# Shaping a nanobody against a Pragia fontium toxin

The starting design is a 125-residue nanobody that sits across helices and a strand of its target, a toxin from Pragia fontium.

Target: MLKSKEVRLTPKAISDLENIYRYSHREFGQIKAERYIRCIDAALNKLADFPQLGIHYFHLAKDLMGYKVESHIVFYRVQHDVISVLRVLHKSMDYAEYIP

Starting binder: QVQLQESGGGLVQPGGSLRLSCAASGFILRLYAMSWVRQAPGEGREWVSYISVNGRSTYYADSVKGRFTIARDNVKNTLYLLMDSLKSDDTAVYYCARFVDSTAPYDDLGGMDVWGQGTQVTVSS

Predicted starting complex, target first:
């Protein structure tokens, strides 16, 4: 009946992912940067299929979920037909500083 | 520099098929929702089709439903429009366009910030 959800990226999430690619490309070269982005892409598709795989971060924001991918966490919300990705932050960051 | 380049247009008879390609450079195509838009001679731009970031949602203008298919190949950084059962009314310049983000309605031309140069499709008997 209901199929897997659409993935939507906020402007900040897009910027996060472009910065991750740019950093990875500069530091490790094109092949590793592309592989890393493909890992994140696969995680987003998995969350579209199984939105409840992430853990709750409701102390940071209402209905906020997080899913670890390599060295980053994908922060997202589950809506009716949509996974809305709000941020993709490095695991070492202070998340409260970047999630309003 | 951020660019979109369409190709694959041409002259075709009614009932024929074409596959349009849109190559992206200077940005990561998989991060953006994309659309095809067309402009017939003497007319404004008409939204044709939309594909979501992960490709799981696609939408089509009523005039092309069942005949056109939008697809994306994120490995090749390329967007496609497969056009079947072409009619004379499909004659237009076809543009691919990138949405600025996922907040605009799927058929809202104002939400598209990068456009290609266009490729001419002519359907004539």
């Amino acid at each position: 009946m209901l199929k897997s959800k659409e993935v939507r990226l906020t402007p900040k999430a897009i910027s996060d992912l472009e910065n991750i690619y740019r950093y990875s490309h500069r530091e490790f070269g094109q092949i590793k940067a592309e592989r890393y982005i493909r890992c994140i892409d696969a995680a987003l598709n998995k969350l579209a299929d199984f939105p409840q795989l992430g853990i709750h971060y409701f102390h940071l924001a209402k209905d906020l979920m997080g899913y670890k991918v390599e060295s980053h966490i994908v922060f997202y919300r589950v809506q009716h037909d949509v996974i809305s990705v709000l941020r993709v932050l490095h695991k070492s960051m202070d998340y409260a500083e970047y999630i309003p | 520099q951020v660019q979109l380049q369409e190709s694959g247009g041409g002259l075709v008879q009614p009932g024929g098929s074409l596959r349009l390609s849109c190559a992206a450079s200077g940005f990561i195509l998989r991060l953006y929702a994309m659309s095809w838009v067309r402009q017939a001679p003497g007319e404004g731009r008409e939204w044709v089709s939309y594909i979501s970031v992960n490709g799981r949602s696609t939408y089509y203008a009523d005039s092309v439903k069942g005949r056109f298919t939008i697809a994306r190949d994120n490995v090749k950084n390329t967007l496609y429009l497969l056009m079947d059962s072409l009619k004379s009314d499909d004659t237009a310049v076809y543009y691919c366009a990138r949405f600025v983000d996922s907040t605009a309605p799927y058929d809202d031309l104002g939400g598209m910030d990068v456009w290609g140069q266009g490729t001419q499709v002519t359907v004539s008997s």

Numbering is sequential along each chain, without an antibody scheme. The binder's CDR1 loop lies mainly against the target's helices, meeting Ile14, Leu17, Tyr21 and Ile37. CDR2 gathers around target Glu6 and reaches Asp49, while CDR3 touches target Arg8 and Pro11.

All structures and binding effects here are computed, not measured. Each round mutates the best binder so far, called the reference.

## Round 1

Should you prioritize arginine 30 to isoleucine with arginine 56 to asparagine? No, predicted binding falls.

In the reference, Arg30 rests against target Ile37 and Asp41, while Arg56 hydrogen-bonds to target Ser4 and forms a salt bridge with Asp49. The variant cannot be placed reliably, so lost charge pairing is only a possible cause.

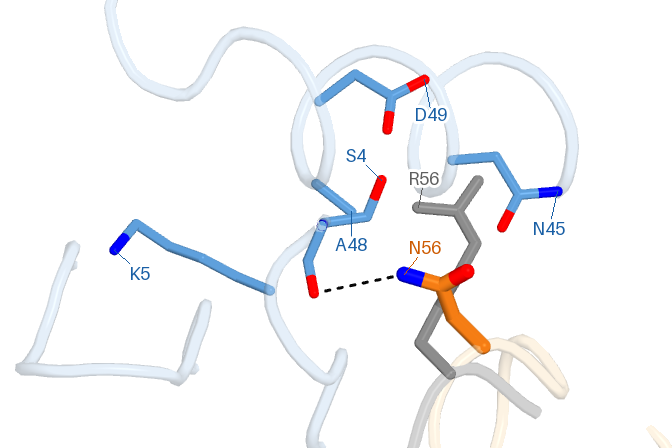
Arginine 56 (gray) to asparagine (orange), with target residues including Ser4, Asn45 and Asp49 in blue. The close-ups each come from a single predicted structure, whose polar contacts are dashed; a bond that most other predictions lack is treated as absent in the text.

## Round 2

What do leucine 31 to phenylalanine and serine 57 to glutamine do to the interaction? They are predicted to tighten it greatly, and both enter the reference.

Leu31 touches target Leu9 and Leu17, whereas Phe31 spans Ile14, Leu17, Glu18 and Ile37. Gln57 stays against target Glu6 but loses serine's hydrogen bond. The larger ring plausibly fills a mostly hydrophobic patch, though neither mutation is tested alone.

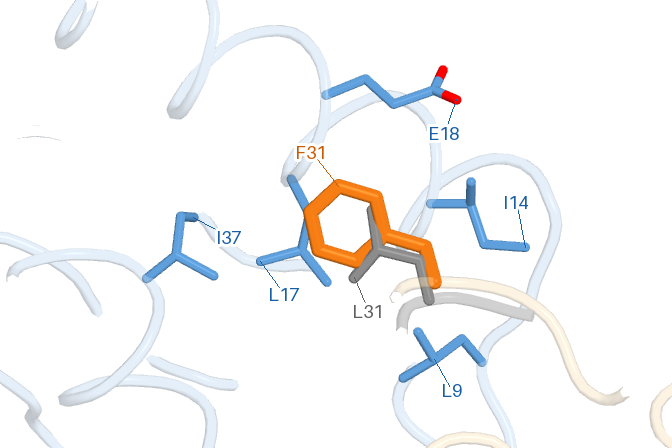
Leucine 31 to phenylalanine, with target Ile14, Leu17, Glu18 and Ile37.

## Round 3

If your budget covers only improvements, does arginine 30 to leucine with arginine 56 to tyrosine qualify? It doesn't; predicted binding drops sharply.

Leu30 keeps target Ile37 and adds Leu17. Tyr56, however, trades bonds to target Ser4, Asn45 and Asp49 for a hydrogen bond to Arg22, and the binder shifts. This suggests that Arg56 helps anchor CDR2.

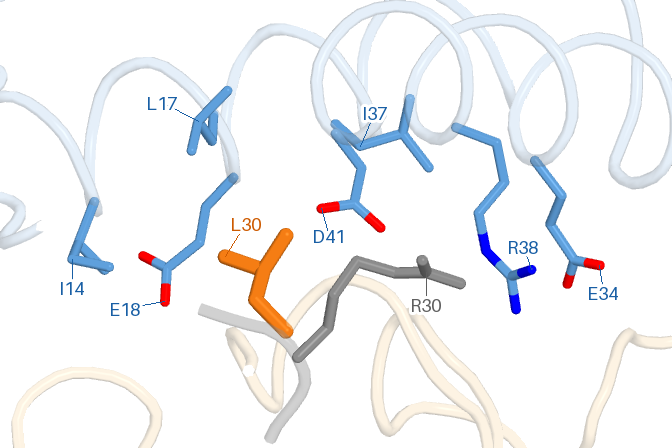
Arginine 30 to leucine, with target Leu17, Ile37 and Asp41.

## Round 4

Is the variant with glutamine 57 to threonine and valine 100 to glycine the better binder? No, it is predicted to be worse.

Thr57 still meets target Glu6. Val100 has no steady contact, and Gly100 only grazes target Pro11 and Ile14. Binder Arg56 and Asp101 lose hydrogen bonds to target Ser4 and Arg8, respectively. Glycine may also leave CDR3 too flexible.

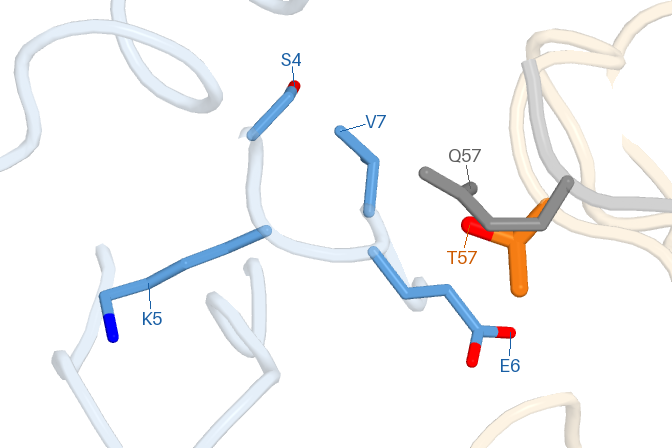
Glutamine 57 to threonine, with target Lys5 and Glu6.

## Round 5

Does isoleucine 28 to tyrosine with glutamine 57 to arginine deserve priority? No, computed binding falls.

Tyr28 meets target Tyr21 as isoleucine does. Arg57 keeps target Glu6, adding a hydrogen bond to Ser4's backbone and a salt bridge with Asp81. Although binder Asp101 loses its bond to target Arg8, the contacts do not readily explain the result.

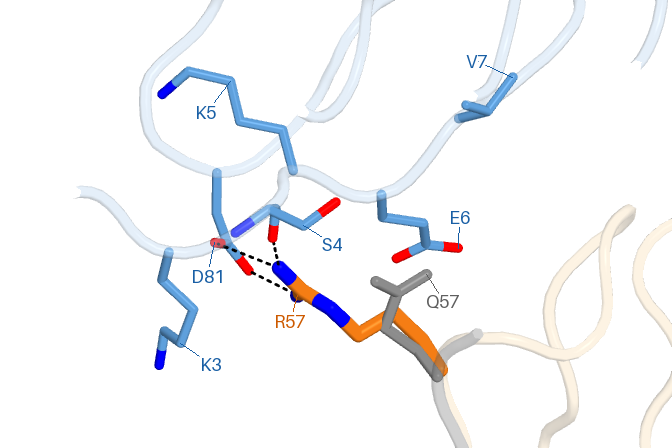
Glutamine 57 to arginine, with target Ser4, Glu6 and Asp81.

## Round 6

How do glutamine 57 to tyrosine and serine 102 to phenylalanine affect the interaction? They loosen it greatly in the prediction.

Tyr57 reaches beyond target Glu6 to Ser4 and Lys5. Phe102 keeps its backbone bond to target Arg8 and adds packing against Arg8, Thr10 and Pro11. These gains leave the decline unexplained; perhaps bulky rings suit this largely polar stretch poorly.

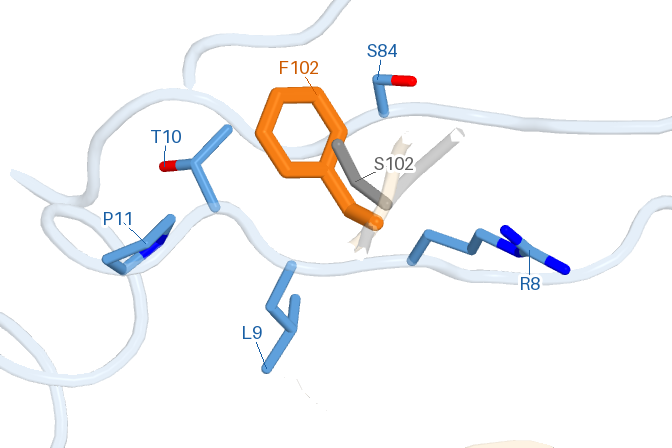
Serine 102 to phenylalanine, with target Arg8, Thr10 and Pro11.

## Round 7

Does tyrosine 50 to lysine with arginine 56 to lysine merit a share of a tight budget? No, expected binding goes far down.

Lys50 replaces tyrosine's hydrogen bond and packing at target Glu6 with a salt bridge, but approaches target Arg8, which probably repels it. Lys56 merely brushes target Asn45, losing Ser4 and Asp49. Positive charge alone seems unable to replace arginine's reach and hydrogen bonding.

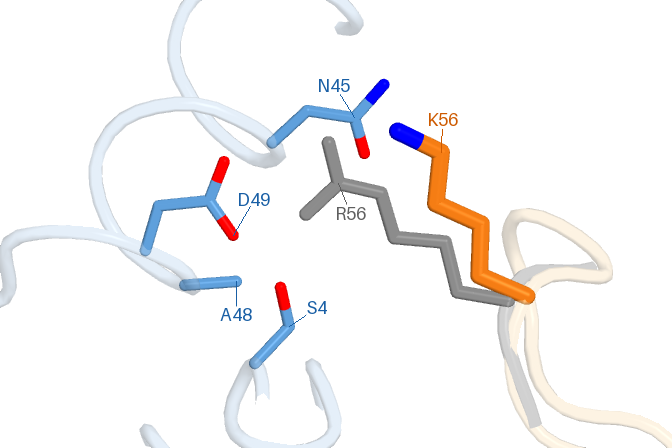
Arginine 56 to lysine, with target Ser4, Asn45 and Asp49.

## Round 8

Do isoleucine 28 to valine and asparagine 54 to serine make a better binder? No, it is predicted to be far worse.

In the reference, Ile28 leans on target Tyr21 and Asn54 hydrogen-bonds to target Asn45. The shorter replacements may not reach, but the variant's placement is too uncertain to tell.

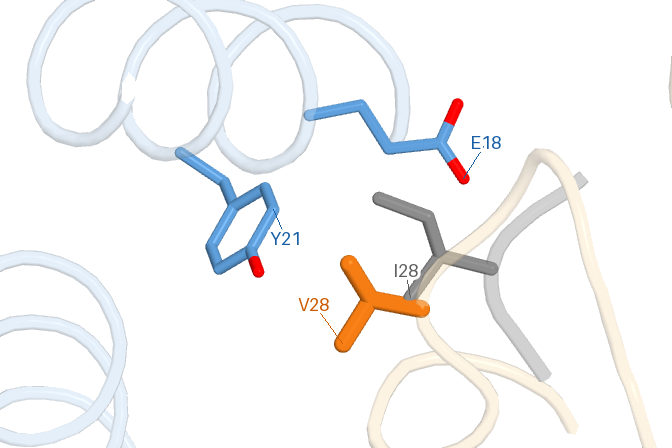
Isoleucine 28 to valine, with target Glu18 and Tyr21.

## Round 9

Should you prioritize serine 52 to alanine with glycine 111 to alanine? Yes, predicted binding rises, and both join the reference.

Ala52 sits against target Glu6 as serine does, so the hydroxyl appears dispensable. Position 111 has no steady target contact either way, but binder Val100 now meets target Pro11. Alanine might steady CDR3, though either mutation could be responsible.

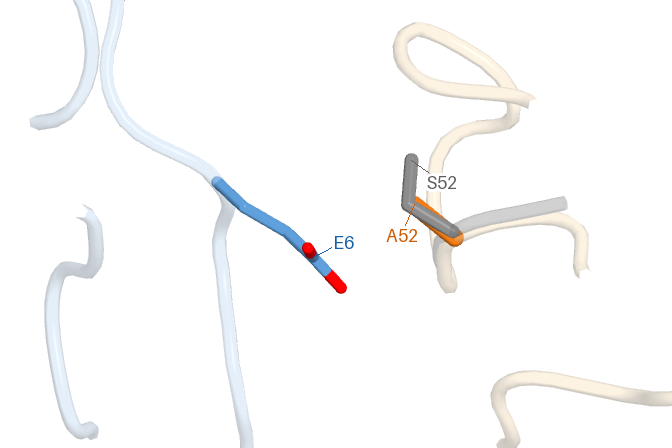
Serine 52 to alanine, with target Glu6.

## Round 10

What do asparagine 54 to histidine and serine 102 to glutamate do to the interaction? They are expected to loosen it severely.

The reference's Asn54 bonds to target Asn45, while its Ser102 skims the target around Arg8. No dependable arrangement emerges for the variant. The larger side chains may simply fit poorly.

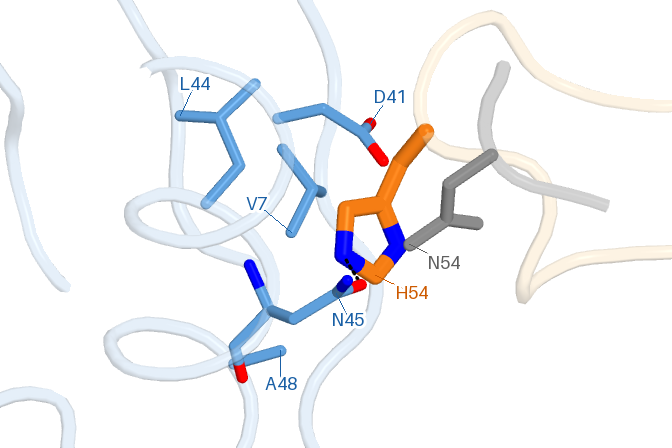
Asparagine 54 to histidine, with target Val7, Asp41 and Asn45.

## Round 11

With funds only for improvements, does alanine 52 to lysine with alanine 104 to glutamine qualify? No, modelled binding falls steeply.

Binder Ala52 touches target Glu6, and Ala104 bonds through its backbone to target Arg8. The new contacts cannot be established, but long side chains might crowd the strand despite lysine's attraction to glutamate.

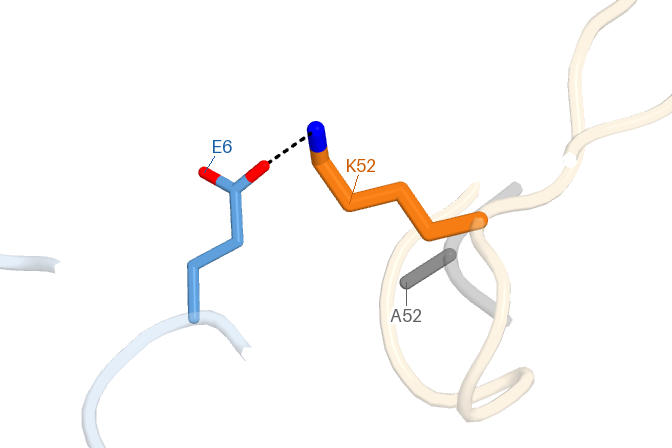
Alanine 52 to lysine, with target Glu6.

## Round 12

Is the variant with phenylalanine 31 to leucine and glutamine 57 to asparagine the better binder? No, it is predicted to be much worse.

Leu31 keeps target Leu17 and Glu18 but loses Ile37, while Asn57 stays against target Glu6. Binder Tyr50 and Asp101 also lose hydrogen bonds to target Arg8. Poorer filling of the helical patch may contribute.

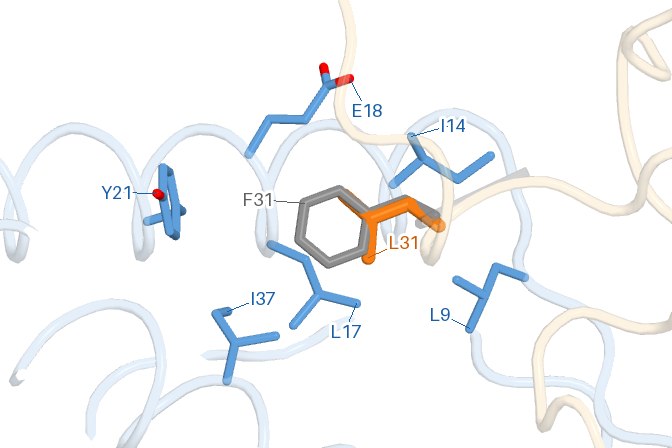
Phenylalanine 31 to leucine, with target Leu17, Glu18 and Ile37.

## Round 13

Should phenylalanine 27 to serine with phenylalanine 31 to leucine take priority? No, predicted binding falls.

Ser27 gives up a faint contact with target Glu18. Leu31 touches target Ile14, Leu17 and Glu18 but again misses Ile37, supporting the idea that the ring's reach matters.

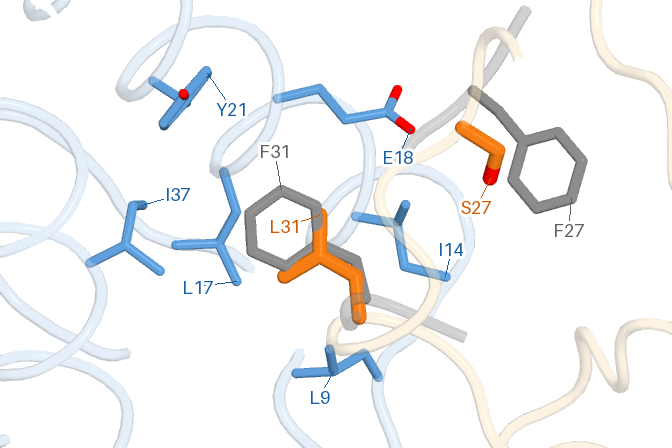
Phenylalanine 31 to leucine and phenylalanine 27 to serine, with target Leu17, Glu18 and Ile37.

## Round 14

How do isoleucine 28 to methionine and alanine 33 to glutamine affect the interaction? They tighten it in the prediction, and both enter the reference.

Met28 retains target Tyr21, and Gln33 reaches target Arg8 where alanine has no steady contact. Binder Phe31 adds target Leu9 and Ile14, although Tyr50 and Asp101 lose their bonds to target Arg8. Together, the mutations may seat CDR1 more snugly.

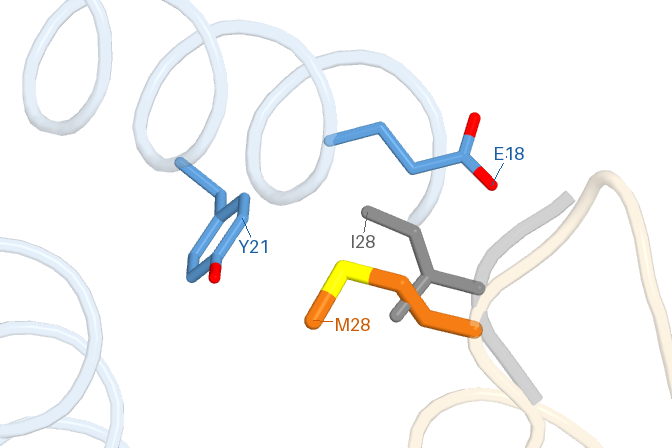
Isoleucine 28 to methionine, with target Glu18 and Tyr21.

## Round 15

Is phenylalanine 31 to valine with asparagine 54 to aspartate worth scarce funds? No, computed binding drops sharply.

The reference's Phe31 covers the hydrophobic patch, and its Asn54 bonds to target Asn45. Without a trustworthy model of the variant, explanations are tentative: valine may underfill the patch, and target Asp41 may repel aspartate.

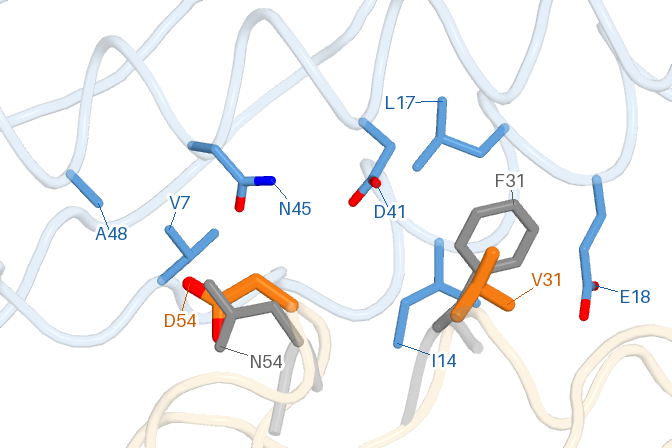
Phenylalanine 31 to valine and asparagine 54 to aspartate, with target Leu17, Ile37, Asp41 and Asn45.

## Round 16

Do phenylalanine 31 to leucine and tyrosine 50 to isoleucine make a better binder? No, it is predicted to be far worse.

Leu31 keeps all the ring's target partners except Ile37. Ile50 loses tyrosine's packing and hydrogen bond at target Glu6. Binder Tyr59 bonds to that glutamate instead, apparently without making up the loss.

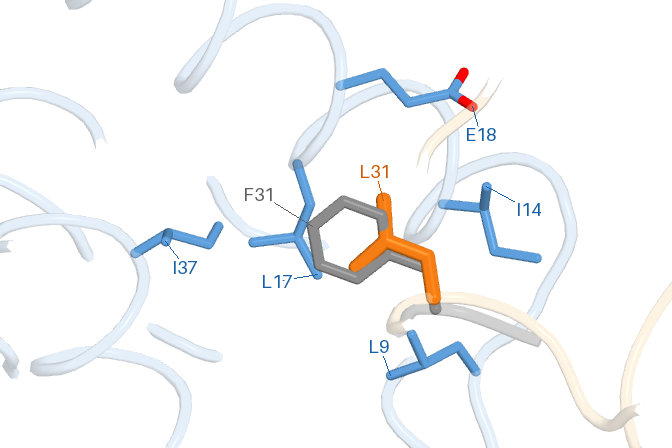
Phenylalanine 31 to leucine, with target Leu9, Ile14, Leu17 and Ile37.

## What this target wants

The best design combines the mutations of rounds 2, 9 and 14. It is predicted to bind far better than the start, with a confidently modelled interface.

Final binder: QVQLQESGGGLVQPGGSLRLSCAASGFMLRFYQMSWVRQAPGEGREWVSYIAVNGRQTYYADSVKGRFTIARDNVKNTLYLLMDSLKSDDTAVYYCARFVDSTAPYDDLGAMDVWGQGTQVTVSS

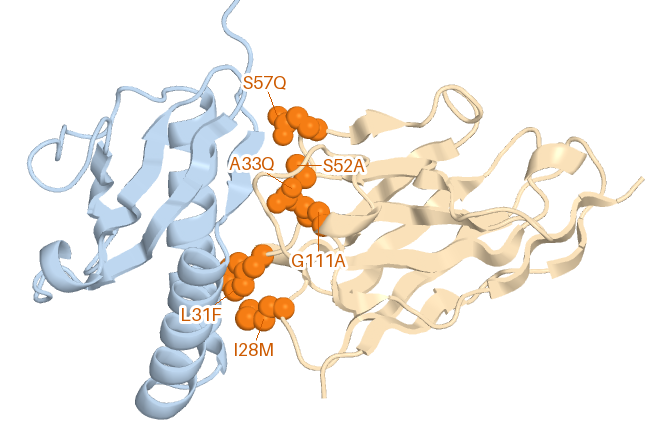
The final complex, with the target pale blue, the binder pale orange and side chains changed from the start as orange spheres.

Because mutations come in pairs, preferences at single positions are inferences. In CDR1, the predictions favor aromatic Phe31 reaching target Ile37, flexible, hydrophobic Met28 on target Tyr21, and polar Gln33 beside target Arg8. Binder Arg30 supplies positive charge for target Glu34 and Asp41.

In CDR2, they favor Tyr50, small Ala52 and neutral Gln57 around target Glu6, with Asn54 bonding to target Asn45 and Arg56 pairing with target Asp49. In CDR3, they favor small Ser102 and Ala104, whose backbones bond to target Arg8.

The predictions argue against shrinking binder position 31, replacing its Tyr50, Asn54 or Arg56, and adding bulk at 52, 57, 102 or 104, even when that bulk brings extra contacts.